Our target is a DUF304 domain-containing protein from Cytophagales, possibly just one domain of it. The site consists mostly of strands and loops, with hydrophobic side chains alongside several arginines.

Here is the target: MPPPEANTLQGSPFLLASWLPGTILLSASTQPIATPLKYDVYRQELRVRRAKGDSVVVPLGQVREFSLLGGSLARRFVCYSSAALPAEGGSCGEVVFDGPHAQLLKFVRKEVKKRAVENGAYVSNNTVNVLEEQTHYYLHWPADGHFTPLKLKRASLEQALAGQPAALAALKARKGGLSSEADLAAALAVIDPVLTTPAK

And our starting minibinder: SIEDLVKKVNEKLDSGKNVEVKFPNHVIFYFADADSDEYDDENGDPKDADEIEVDGLNSADDFIRFIELVIRDKSDN

A model of the two together, with the target as the first chain:
């Protein structure tokens, strides 16, 4: 059995494997365009499928937002420049919770990682390149436009709410875990009425 | 014109070629096959792409309008 090629890239660059119905709103436009989309989270590019059966690559710098329709729900993505959010380097975040005081944003990227190859009892220093998914969450505060990094755990949300005793009290009155994306979205829906934009 | 550029792009795509449209400060890649997961060679250049270079159509509004026409429009040829 020959070893795998050392430079073969494994994995899909797309957030989702299928073309989905979607809308795209370009940065200088007021007219959304309904078209099938794929989001390339490795290159941070949006592919648009045309009716002719070909596709166009649209750089994210020209995109203000887009949505993907999955079943009955639309997933909305808002695009930010590297200047606005340097940690995410010019990409789009999914709006997981959209409240009047705060939004919960989810950024997904794929990066190349080198992994060792095992061939039964054969010992080798061969590696393969694998696309690995990474997910980062933020609270986004629309009033002043800043971002607070979050992890999917109670302590992280409590730290983000430091200096907001009404919000912390509301969070502590809510029972249940805060270890999933759904948990955090549900918690934010309860506490948003008492949130204020933190000082930076 | 922007409409003429879209016609040129569509003619080349109809011939089964990838197309690279170059504006000053901008590059757009187009694929002939929407089901392809790859459009670059190992150097990051488009596979088998014909190039179209554009002068005089490099304002932000022109670029956005070009993208909109490419996404929405079909060649009438």
């Amino acid at each position: 059995m020959p070893p795998p090629e050392a430079n073969t890239l494994q994995g899909s660059p797309f957030l989702l494997a299928s073309w989905l119905p979607g809308t795209i709103l370009l940065s200088a436009s007021t007219q959304p365009i309904a078209t099938p989309l794929k989001y390339d989270v490795y290159r941070q590019e949006l592919r648009v499928r045309r009716a002719k059966g070909d596709s166009v690559v649209v750089p994210l710098g020209q995109v203000r937002e887009f949505s993907l329709l999955g079943g009955s729900l639309a997933r909305r993505f808002v695009c930010y420049s590297s200047a606005a959010l340097p940690a995410e380097g010019g990409s789009c975040g999914e709006v997981v919770f959209d409240g009047p005081h705060a939004q919960l944003l989810k950024f997904v990227r794929k990066e190349v990682k080198k992994r060792a190859v095992e061939n039964g009892a054969y010992v080798s220093n061969n590696t393969v390149n694998v696309l690995e998914e990474q997910t980062h969450y933020y609270l986004h505060w629309p009033a002043d436009g800043h971002f607070t990094p979050l992890k999917l755990k109670r302590a992280s949300l409590e730290q983000a709410l430091a200096g907001q005793p009404a919000a912390l009290a509301a969070l502590k009155a809510r029972k249940g875990g805060l270890s999933s994306e759904a948990d955090l979205a549900a918690a934010l829906a309860v506490i948003d009425p008492v949130l204020t934009t933190p000082a930076k | 014109s922007i409409e003429d550029l879209v016609k040129k792009v569509n003619e080349k795509l109809d011939s089964g070629k990838n197309v690279e449209v170059k504006f000053p400060n901008h590059v757009i890649f187009y694929f002939a096959d929407a089901d392809s997961d790859e459009y670059d060679d190992e150097n990051g250049d488009p596979k088998d792409a014909d190039e179209i270079e554009v002068d005089g159509l490099n304002s932000a509004d022109d670029f956005i309008r070009f993208i909109e026409l490419v996404i929405r429009d079909k060649s009438d040829n």

The structures, and whether each swap helps or hurts binding, come from computation and have not been checked by experiment. Every candidate alters the best binder so far, the parent sequence.

We begin with glutamine in place of Ala34 and tyrosine in place of Val70. The loop alanine nestles against target Arg49, Gly53 and Asp54; the valine, in the second helix, contacts target Arg50. The predicted hold on the target is far looser. No reliable bound arrangement emerges, so we can only suspect that one or both larger side chains fail to fit.

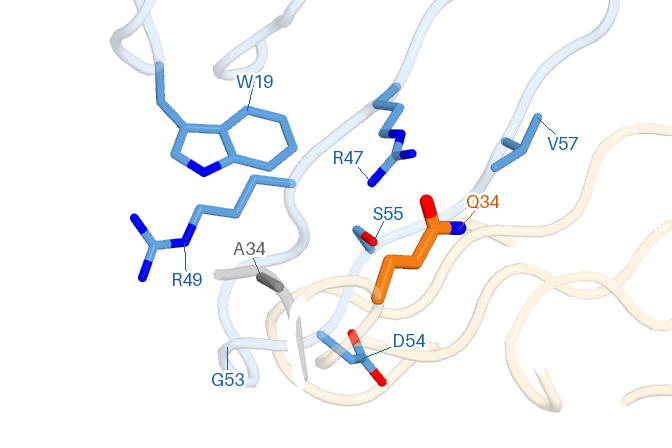
Glutamine (orange) in place of Ala34 (gray), overlaid on the parent's pose, with target residues including Trp19, Arg49 and Asp54 in blue. Here and below, any dashes link polar atoms that lie close in one sampled model; the discussion ignores those that don't recur across predictions.

Now take arginine in place of Phe29 and valine in place of Arg72. The phenylalanine, on the second strand, grazes target Val57, and Arg72 rests on target Ile33. Our model suggests that this greatly enhances recognition, and both swaps carry forward. Arg29 pairs backbones with Val57 and forms a salt bridge to target Glu45, while Val72 still meets Ile33. Better strand pairing may contribute, though we cannot separate the swaps.

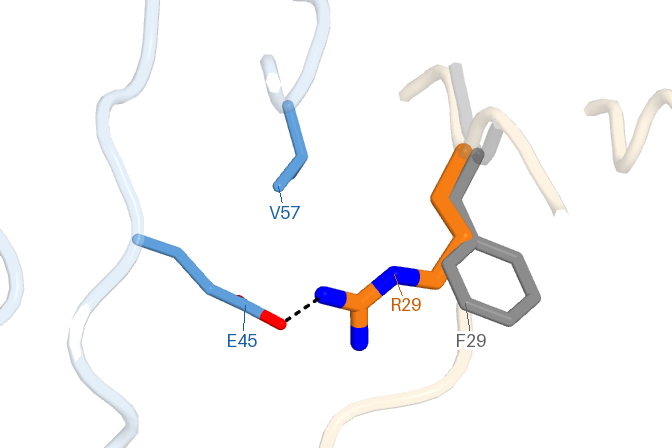
Arginine in place of Phe29, beside target Glu45 and Val57.

Suppose we put valine in place of Asp35 and tryptophan in place of Asp73, loop residues that form salt bridges with target Arg49 and Arg50, respectively. Binding is then expected to weaken. Both bridges vanish and the replacements hardly reach the target, suggesting that these arginines prefer acidic partners.

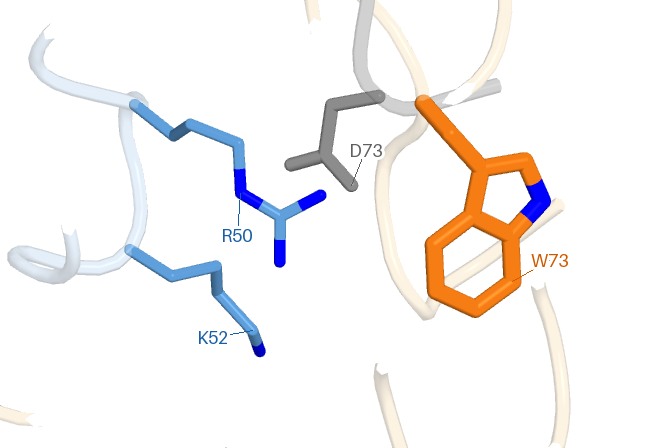
Tryptophan in place of Asp73, near target Arg50 and Lys52.

Next comes lysine in place of Arg29, the partner of target Glu45 and Val57, with glutamate in place of Asp40, a loop residue without a lasting contact. The computed hold is tighter, making this the parent sequence. Lys29 keeps the same partners, and Glu40 forms a salt bridge to target Arg47, plausibly because its extra carbon supplies the reach.

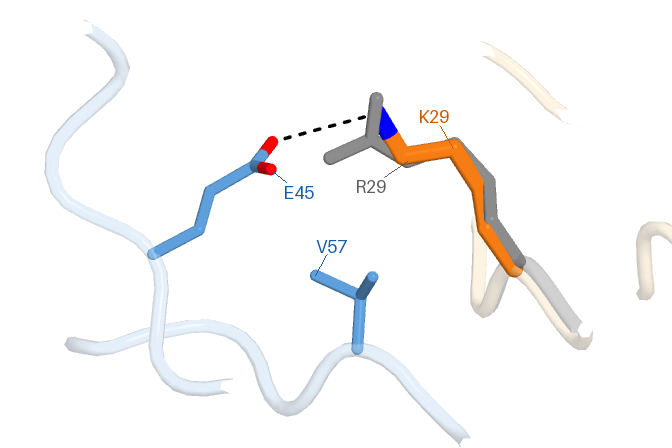
Lysine in place of Arg29, beside target Glu45 and Val57.

Consider glutamine in place of both His26 and Phe31 on the second strand. The histidine skims target Gln62; the phenylalanine lies against target Arg47 and pairs backbones with target Ser55. Our model suggests that these swaps hinder recognition. Gln26 gains a hydrogen bond to Gln62, but Arg47 loses both the ring and binder Glu40, which turns to target Arg43. An aromatic face suits arginine's flat charged group, and losing it may outweigh the new bond.

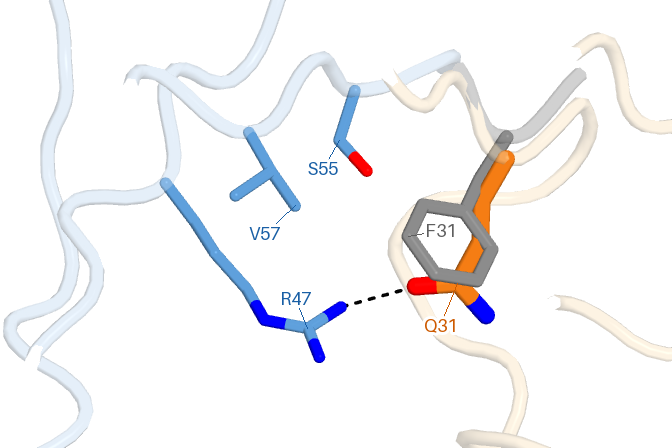
Glutamine in place of Phe31, near target Arg47, Ser55 and Val57.

Another candidate has serine in place of both His26, at the fringe of target Gln62, and Ala34, tucked against target Trp19, Arg49 and Asp54. With these swaps, binding is predicted to weaken. Ser34 adds a hydrogen bond to the backbone of target Gly53 but leaves Asp54, and binder Asp35 loses its bridge to Arg49. The hydroxyl may unsettle a snug loop.

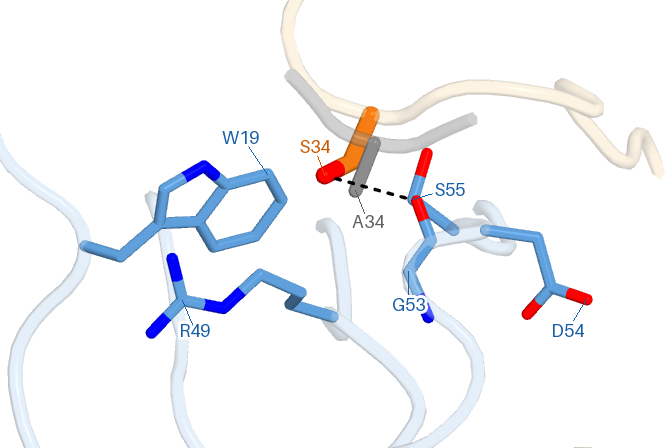
Serine in place of Ala34, among target Trp19, Arg49, Gly53 and Asp54.

On the second helix, we try leucine in place of Ile64 and tyrosine in place of Val70. Ile64 touches target Ala28, while Val70 touches target Val56 and hydrogen-bonds through its backbone to target Arg50. The modelled hold is far looser, with no dependable placement of the binder. Both candidates carrying Tyr70 behave this way, which points to crowding there, although neither tests it alone.

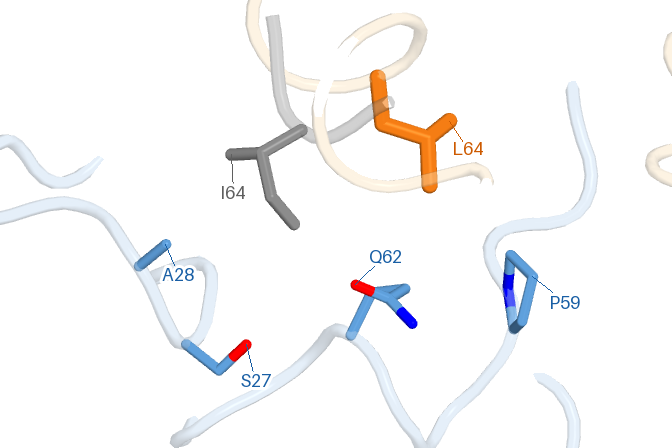
Leucine in place of Ile64, overlaid on the parent's pose near target Ala28, Pro59 and Gln62.

What about lysine in place of His26, which brushes target Gln62, and glutamate in place of Phe31, which covers target Arg47? Our model suggests that this greatly hinders recognition. Lys26 remains peripheral, and Glu31 does form a salt bridge with Arg47, but contacts with target Arg43 and Val58 are lost elsewhere. Matching the charge apparently cannot replace the ring's packing.

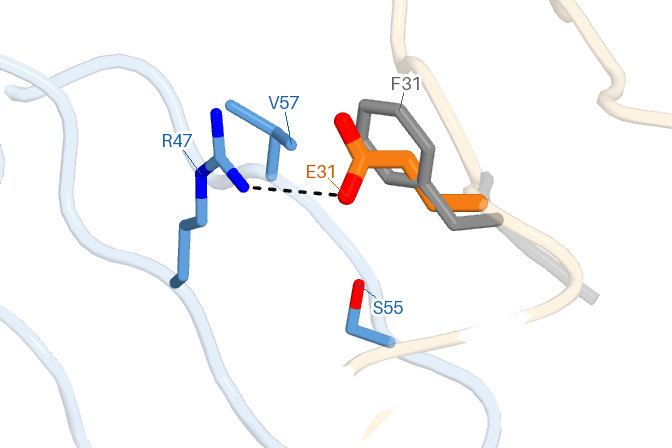
Glutamate in place of Phe31, near target Arg47, Ser55 and Val57.

Now we put arginine in place of Lys29, partnered with target Glu45 and Val57, and leucine in place of Ile71, seated on target Ile24, Leu26, Ile33 and Val58. Binding is expected to stay about the same, so the parent sequence stands. Leu71 trades Val58 for target Val48, and Arg29 keeps its partners while approaching the like charge of target Arg43. Both swaps seem to preserve the essential chemistry.

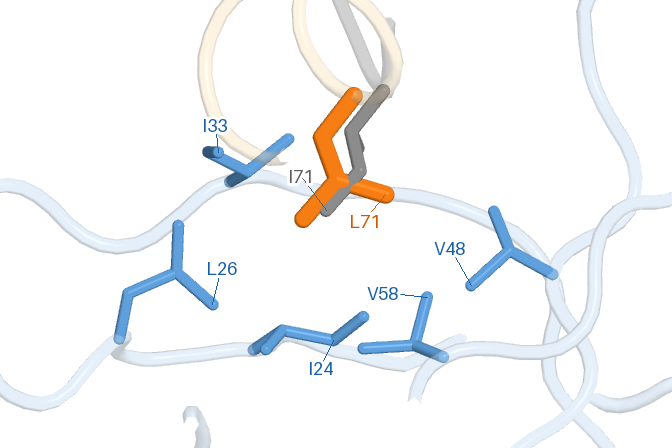
Leucine in place of Ile71, among target Ile24, Leu26, Ile33, Val48 and Val58.

Take isoleucine in place of Phe31, the ring against target Arg47, and lysine in place of Val72, only lightly touching target Ile33. The predicted hold becomes far looser. Lys72 settles against Ile33, but Ile31 keeps only the backbone bond to target Ser55, and binder Ile71 loses some packing. Hydrophobicity alone may be insufficient at position 31, though the lysine could share the blame.

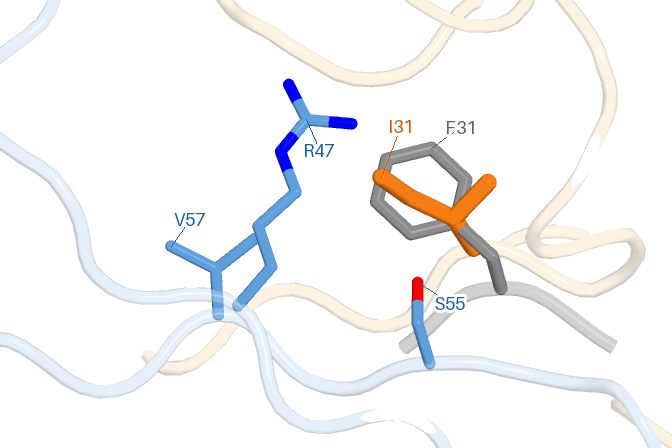
Isoleucine in place of Phe31, near target Arg47, Ser55 and Val57.

Here is a single swap on the second strand: phenylalanine in place of Tyr30, which leans on target Val56. Our model suggests that it enhances recognition, and it joins the parent sequence. Phe30 stays on Val56, binder Phe31 gains contact with target Val57, and binder Lys29 loses its salt bridge. Shedding the hydroxyl probably suits these nonpolar surroundings.

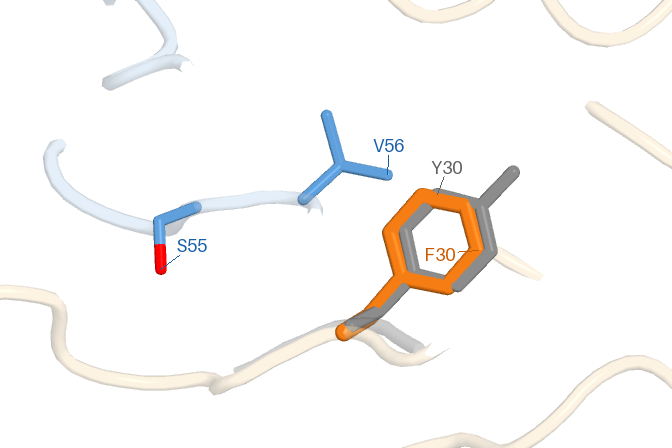
Phenylalanine in place of Tyr30, beside target Ser55 and Val56.

Suppose we introduce glycine in place of Asp14 and arginine in place of Phe31. The aspartate, in the first helix, bridges to target Lys52; the ring contacts target Arg47 and Val57. Binding is predicted to weaken. The bridge and ring packing disappear, and Arg31 brings a positive charge close to Arg47. Any of these could contribute.

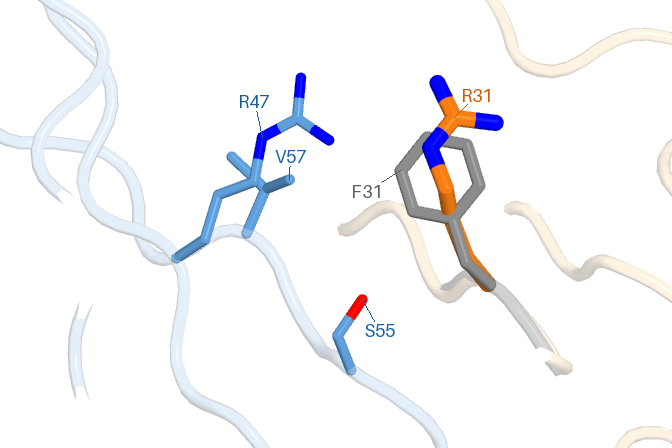
Arginine in place of Phe31, near target Arg47, Ser55 and Val57.

Next is tryptophan in place of Phe30, the ring on target Val56. The computed hold is looser. Trp30 keeps Val56, reaches target Arg50 and hydrogen-bonds to target Asp54, yet binder Phe31 and Ile71 lose target Val57 and Val48, respectively. The larger ring seems to make its contacts at its neighbours' expense.

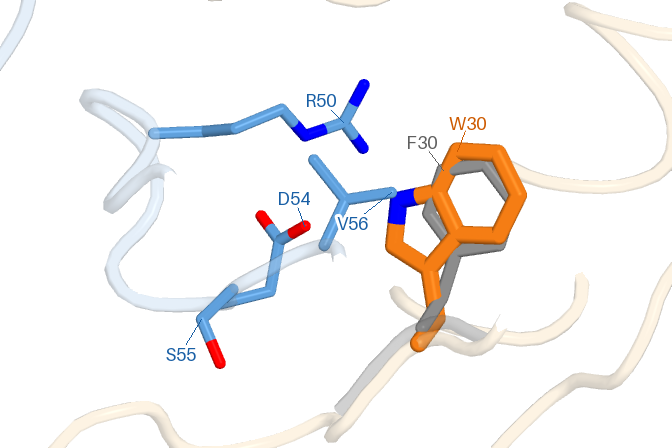
Tryptophan in place of Phe30, near target Arg50, Asp54 and Val56.

Consider leucine in place of Phe30, again on target Val56, with threonine in place of Ser75, a loop residue against target Lys52. Our model suggests that recognition suffers greatly. The binder sits differently, with Leu30 just skimming target Val57 and Val58 and Thr75 making no persistent contact. The ring may help seat the strand, but its effect is not isolated here.

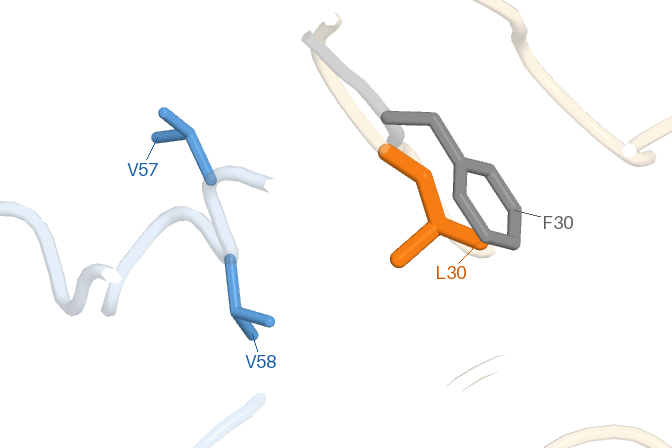
Leucine in place of Phe30, with the parent overlaid on the new pose near target Val57 and Val58.

Now take arginine in place of Lys29 alone, where the lysine contacts target Val57 through packing and a backbone bond. Binding is expected to stay about the same, and we keep lysine. Arg29 retains those contacts and bridges to target Glu45, perhaps offset by repulsion from target Arg43. This tie suggests that Glu40 drove the earlier gain it shared with Lys29.

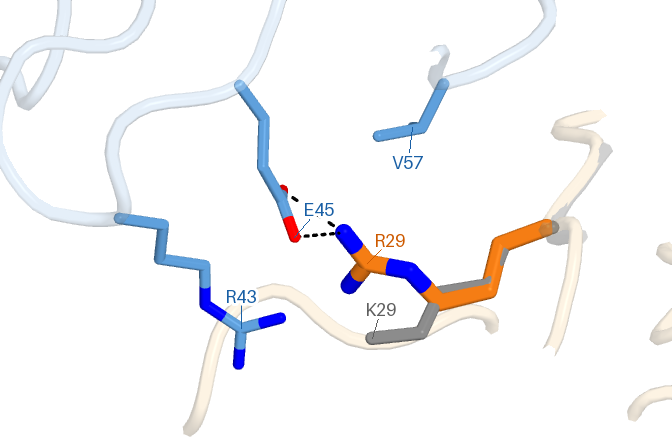
Arginine in place of Lys29, near target Arg43, Glu45 and Val57.

The best design overall, predicted to bind far better than the start, carries Lys29, Phe30, Glu40 and Val72: SIEDLVKKVNEKLDSGKNVEVKFPNHVIKFFADADSDEYEDENGDPKDADEIEVDGLNSADDFIRFIELVIVDKSDN

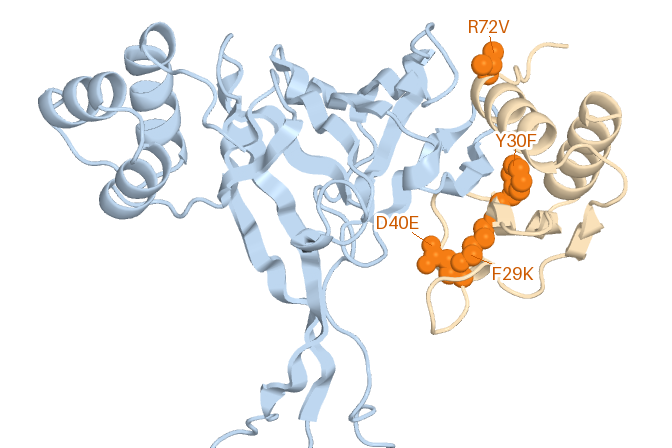
The final complex, with the target pale blue, the binder pale orange and side chains that differ from the start as orange spheres.

So what does this target want? The predictions favor a binder strand that pairs backbones with target Ser55 and Val57, carrying lysine or arginine at 29 and phenylalanine at both 30 and 31. Around it, they favor acidic binder residues at 14, 35, 40 and 73, facing target Lys52, Arg49, Arg47 and Arg50, respectively. The target's hydrophobic patch suits isoleucine or leucine at binder position 71, with valine beside it at 72, while binder Ala34 and Val70 seem best kept compact.

The predictions disfavor tyrosine or tryptophan at binder position 30. With less certainty, since those swaps came in pairs, they also argue against removing either strand phenylalanine, enlarging positions 34 or 70, or giving up the acids that meet the target's positive charges.